# Designing a helical minibinder for an Embleya HIT domain protein

The starting design was a 65-residue minibinder that rested two helices against a HIT domain-containing protein from Embleya, mostly on its loops.

Target sequence: MPGSGGPGAVSDSCLFCRPGAPDNELVRTAPEIGAGCYVRRDNFPAFVGHVEIVPYRHVERLSDLTAQEWAGMGELLKFIADECFPEHCDTNAYNVGGNVGVPAGQSQPHAHLHVIPRRAGDVADPLGGIRAAFPNFAPHTW

Starting design: SRKEEVKELSKKLQEKADQNLEAFRELRKTVKAGYKPDDPLYQERMKKIEELADEIQKYIELIFQ

All structures and binding outcomes described here were computed, and none was measured.

On binder helix 1, N20 hydrogen-bonded to the backbone of target G20, F24 covered target G20, P22 and E25, and R28 formed a salt bridge with target E25. On helix 2, M46, I49, E50 and A53 lay along target residues 20–22, E50 and D54 paired with target R18, and I60 and F64 touched target Y56.

Each mutant was built on the baseline, the best design up to that point. Swaps always refer to binder residues.

## Mutant 1: M46Y, A53M

Together, M46Y and A53M were predicted to diminish binding sharply. Binder M46 had touched target P22, while A53 had sat against target G20 and A21. The mutant could not be placed reliably. Alanine fits where a helix closely approaches another backbone, so methionine may have crowded the loop, although the tyrosine could also have been responsible.

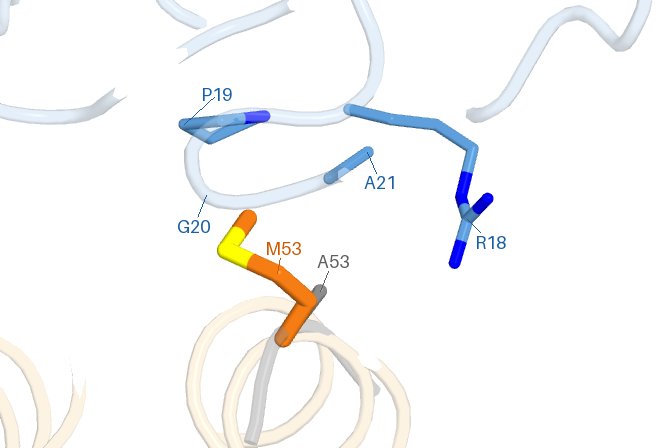
A53M laid onto the baseline pose near target R18–A21, with the old side chain gray, the new one orange and the target blue. Throughout, dashed lines are the polar contacts of just the one model drawn; a bond that most other predictions lack is treated as absent in the text.

## Mutant 2: L21V, I49F, F64W

The mutant carrying L21V, I49F and F64W was expected to be a far weaker binder. The original side chains had met target E25, P22 and the G36/Y56 patch, respectively. With one shortened and two enlarged, no dependable pose emerged, and the loss could not be traced to a single swap.

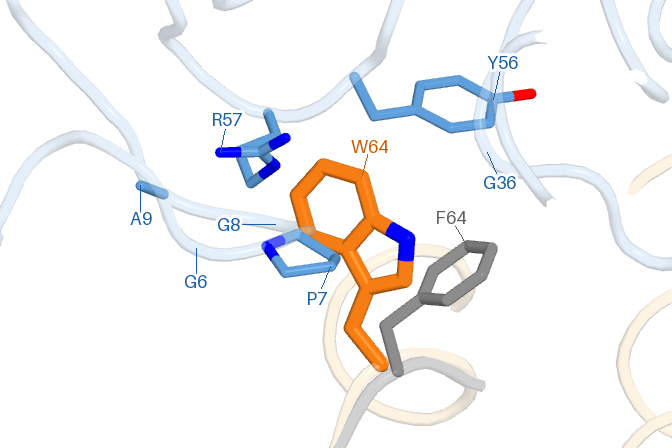
F64W laid onto the baseline pose near target G36, Y56 and R57.

## Mutant 3: F24W, I49L

F24W with I49L performed about as well as the baseline in silico. Binder W24, whose ring carries an NH donor, hydrogen-bonded to the target G20 backbone, and L49 kept the contact with target P22. However, the pose shifted, and binder L13 and A17 left target T29 and L26. Gains and losses may have cancelled, and the baseline stood.

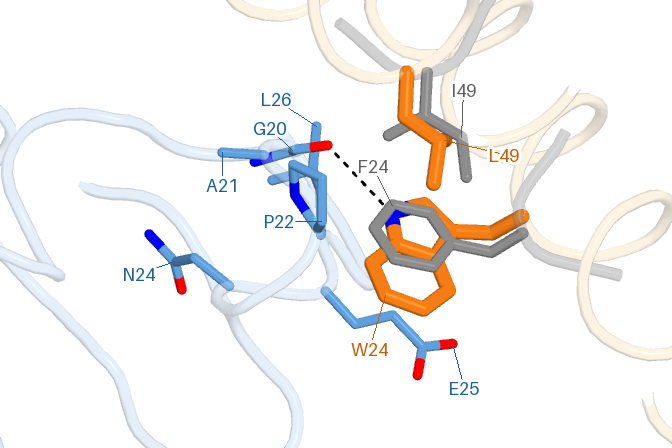
F24W and I49L beside target G20, P22 and E25.

## Mutant 4: L13V, A53F

Combining L13V and A53F underperformed badly in silico, leaving no credible pose. Valine shortened a side chain that had reached target T29, and phenylalanine put a ring where a methyl group had faced target G20 and A21. Crowding at binder position 53 was again plausible, though not isolated.

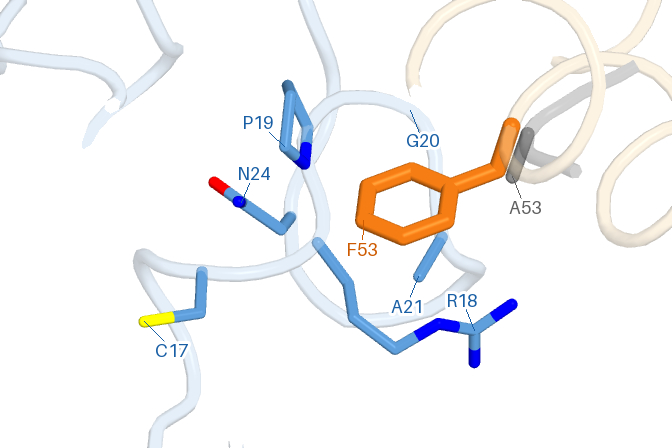
A53F laid onto the baseline pose near target P19, G20 and A21.

## Mutant 5: N20M, Q57F

A large drop in binding was predicted for N20M with Q57F. Methionine cannot reproduce the hydrogen bond from binder N20 to target G20. Binder Q57 had only grazed target A9 and C17–P19, where a rigid ring may not have fitted. Either swap could explain why the pose became uncertain.

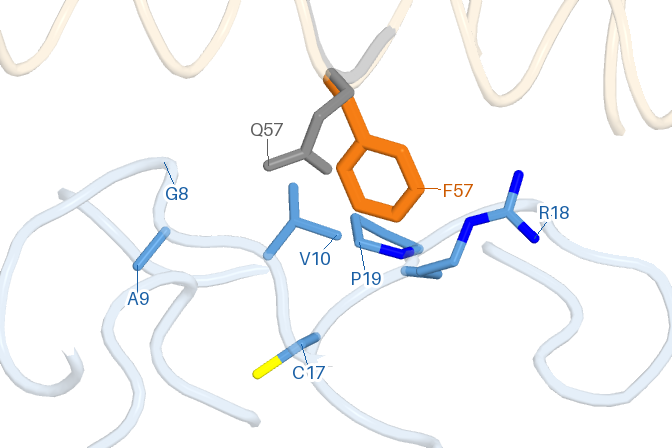
Q57F laid onto the baseline pose near target A9, C17, R18 and P19.

## Mutant 6: I60V

I60V left predicted binding essentially unchanged and was not kept. Although one carbon smaller, valine still reached target Y56. Elsewhere, binder A17 lost touch with target L26, at no evident cost.

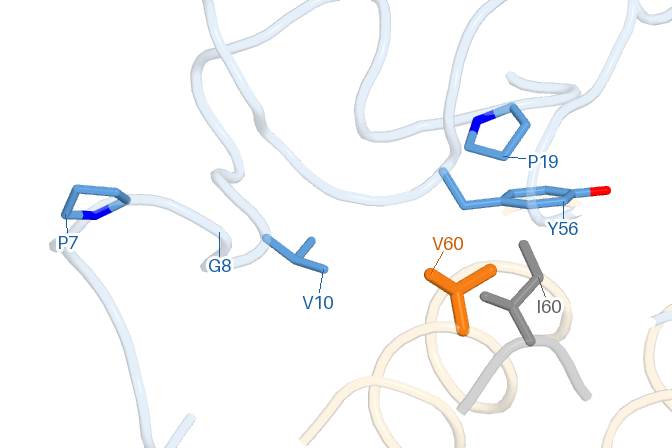
I60V beside target P19 and Y56.

## Mutant 7: F24R, R28K, F64Y

F24R, R28K and F64Y were together predicted to boost binding, and this mutant became the baseline. Where binder F24 had only made packing contacts, R24 hydrogen-bonded to the backbone of target G20, A21 and P22. Loops often expose carbonyl oxygens, which suit arginine's donors.

Binder Y64 retained the G36/Y56 patch, reached target A35 and hydrogen-bonded to the target G36 backbone. K28 merely brushed target E25, giving up the salt bridge. The new hydrogen bonds probably outweighed that loss, but the credit belonged to the set.

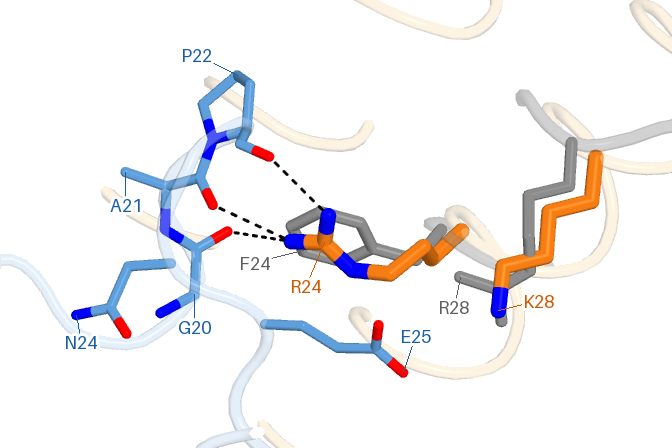
F24R and R28K beside target G20, A21, P22 and E25.

## Mutant 8: N20M, A53M

With N20M and A53M, the design was expected to be a much weaker binder. Both original residues had contacted target G20, and the mutant had no trustworthy pose. Each swap had appeared in an earlier steep decline, suggesting that this part of the loop needs a hydrogen-bonding partner, a small neighbor, or both.

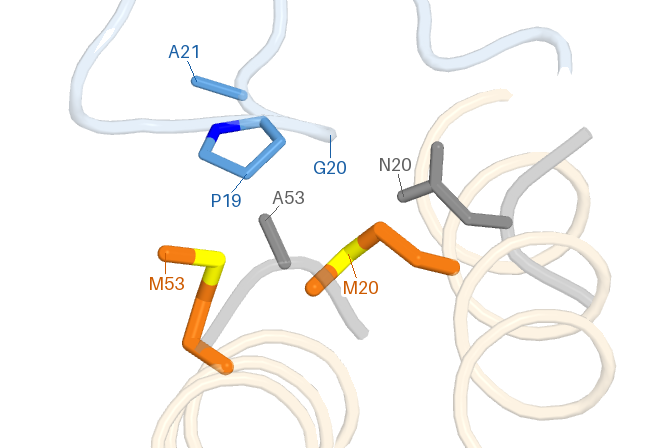
A53M and N20M beside target P19, G20 and A21.

## Mutant 9: Q14Y, Q65D

In silico, Q14Y plus Q65D roughly matched the baseline, which was retained. Like the glutamine before it, binder Y14 only skimmed target T29, and position 65 made no lasting contact with either side chain. Binder L13 moved from target T29 to Y56, and R24 lost its bond to target G20, without apparent net effect.

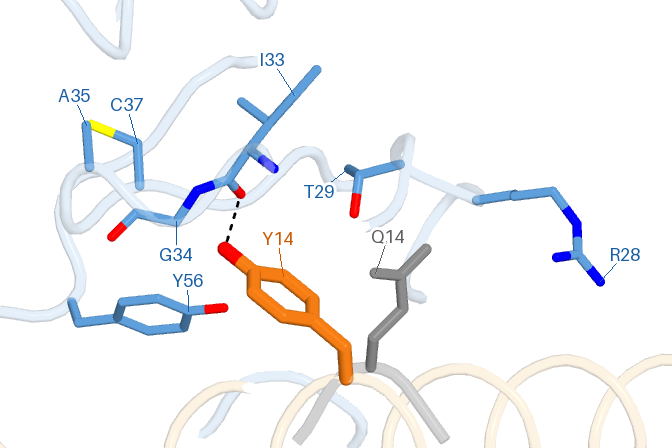
Q14Y near target R28 and T29.

## Mutant 10: L21I

L21I alone outperformed the baseline in silico and replaced it. Leucine had lain against target E25, whereas isoleucine met target L26, V27 and R28. Branching closer to the backbone apparently suited this more hydrophobic patch. The accompanying shifts elsewhere had also occurred in mutant 9 without benefit, making the local packing the likelier cause.

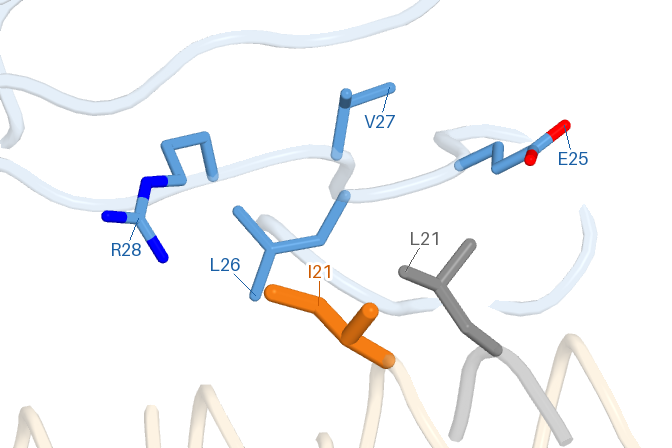
L21I beside target E25, L26, V27 and R28.

## Mutant 11: I21M

I21M was predicted to leave binding about level, so isoleucine stayed. Methionine lost target R28 but still covered target L26 and V27. Because it is unbranched, reaching that patch seemed to matter more than any particular shape.

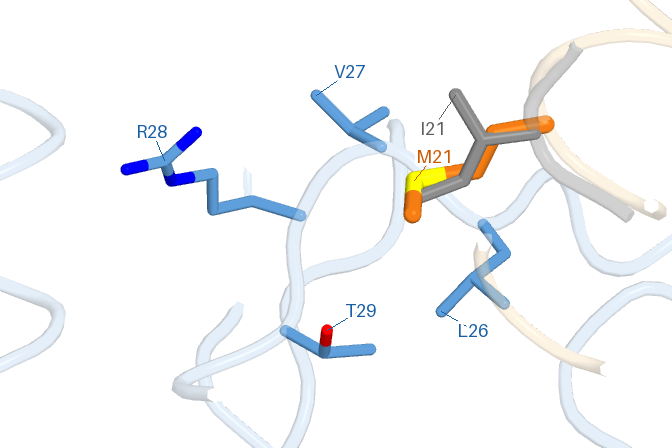
I21M beside target L26, V27 and R28.

## Mutant 12: Q14R, D18E, A53I

The swaps Q14R, D18E and A53I were predicted to diminish binding. Binder R14 and E18 turned glancing contacts into hydrogen bonds, with the target P31 backbone and T29, respectively. I53 still met target G20 and A21, but binder M46 and E50 lost target P22. The bulkier isoleucine may have held helix 2 away from the loop.

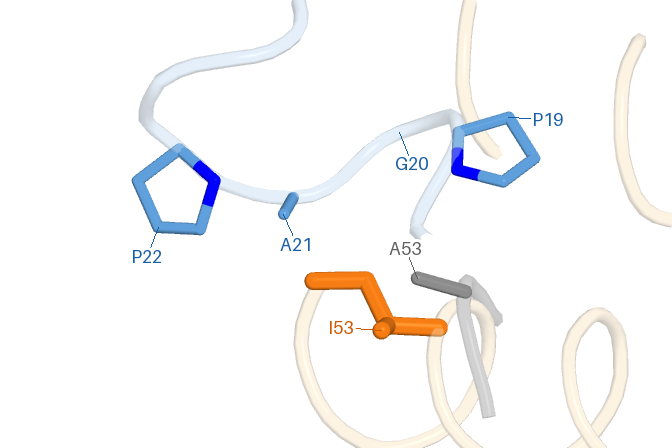
A53I beside target G20, A21 and P22.

## Mutant 13: I21K, R24F, Y64F

I21K, combined with the reversions R24F and Y64F, underperformed in silico. Binder K21 scarcely reached target V27, abandoning the packing that isoleucine had supplied. F24 covered the target loop but could not hydrogen-bond to it, while F64 kept target Y56. The result fitted the interpretations of mutants 7 and 10 without separating the swaps.

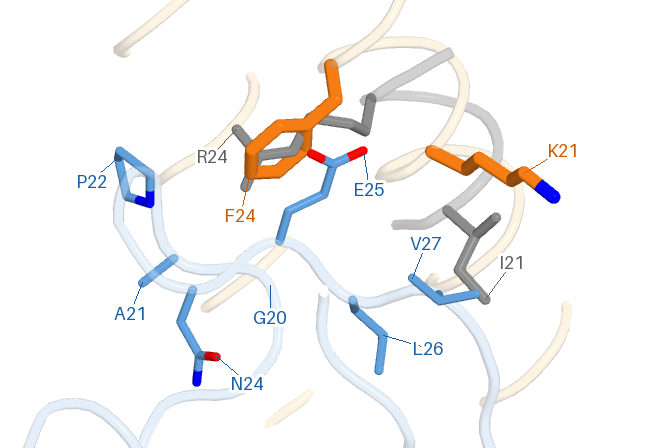
R24F and I21K beside target G20–P22 and E25–V27.

## Mutant 14: I60T

No appreciable change in binding was predicted for I60T, and it was set aside. Threonine lost target P19 but kept Y56. As with valine, a smaller branched side chain seemed sufficient, even a polar one.

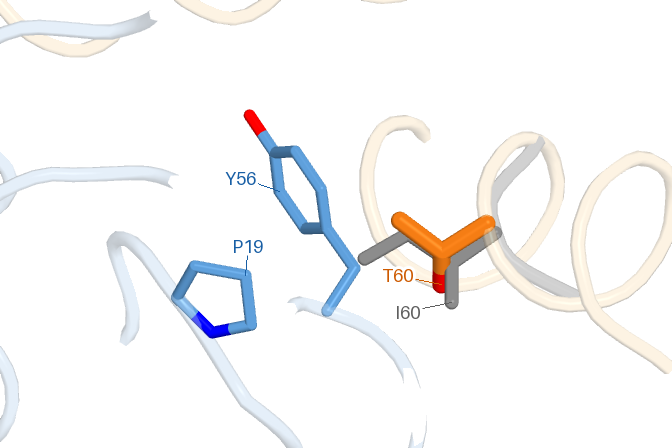
I60T beside target P19 and Y56.

## Mutant 15: I49A, D54Y, Y64S

I49A, D54Y and Y64S gave what was expected to be a weaker binder. Binder positions 49 and 54 had been only marginally engaged in this baseline, and their replacements added nothing. Y64 had rested on target Y56 and R57, whereas serine just grazed target G8. Losing the ring was the likeliest cause, despite new contacts from binder Q57 and E61 to target D12 and V10.

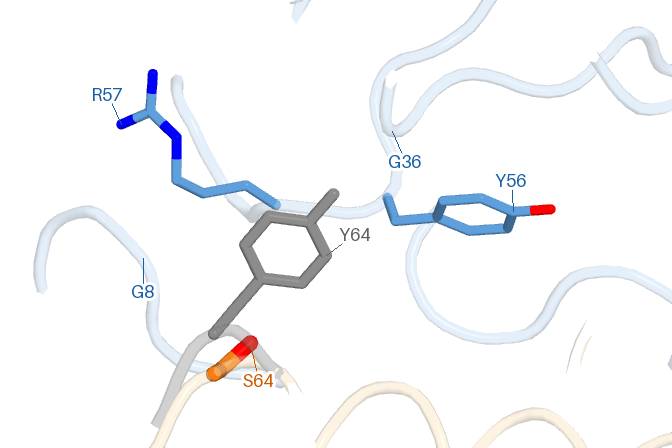
Y64S near target G8, G36, Y56 and R57.

## Mutant 16: A17I, D18E

A17I with D18E was expected to be a stronger binder and became the baseline. Binder A17 had hardly reached target L26, but isoleucine packed against it. Position 18 stayed peripheral, brushing target R28 instead of T29. Binder I49 and Y64 regained target P22 and G36, while I21 lost V27. Hydrophobic packing on L26 probably drove the gain, although A17I was never tested alone.

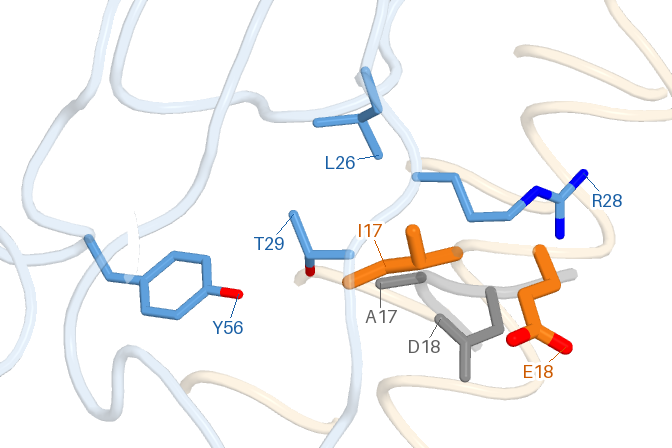
A17I and D18E beside target L26, R28 and T29.

## The best design

Mutant 16 was the best overall, carrying A17I, D18E, L21I, F24R, R28K and F64Y. It far outperformed the starting design in silico, with a confidently predicted interface. Binder K28 formed a salt bridge with target E25 in this model, though it also lay near the like-charged target R41.

Final design: SRKEEVKELSKKLQEKIEQNIEARRELKKTVKAGYKPDDPLYQERMKKIEELADEIQKYIELIYQ

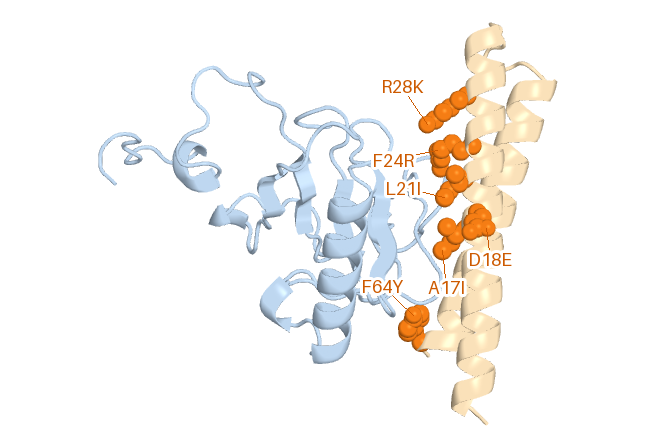
The final complex, with the target pale blue, the binder pale orange and side chains that differ from the start shown as orange spheres.

## What this target wants from a binder

The predictions favored hydrogen-bond donors facing the backbone of target G20–P22, supplied by asparagine at binder position 20 and arginine at 24, with alanine close alongside at 53. They also favored hydrophobic side chains against target L26: isoleucine at binder position 17, and isoleucine or methionine at 21. Near target G36 and Y56, the preferred residue was tyrosine at binder position 64, while position 60 tolerated isoleucine, valine or threonine.

The swaps to avoid, on these predictions, were larger residues at binder position 53, methionine at 20, lysine at 21 and serine at 64. Each appeared only in combination with other swaps, so these cautions remain inferences.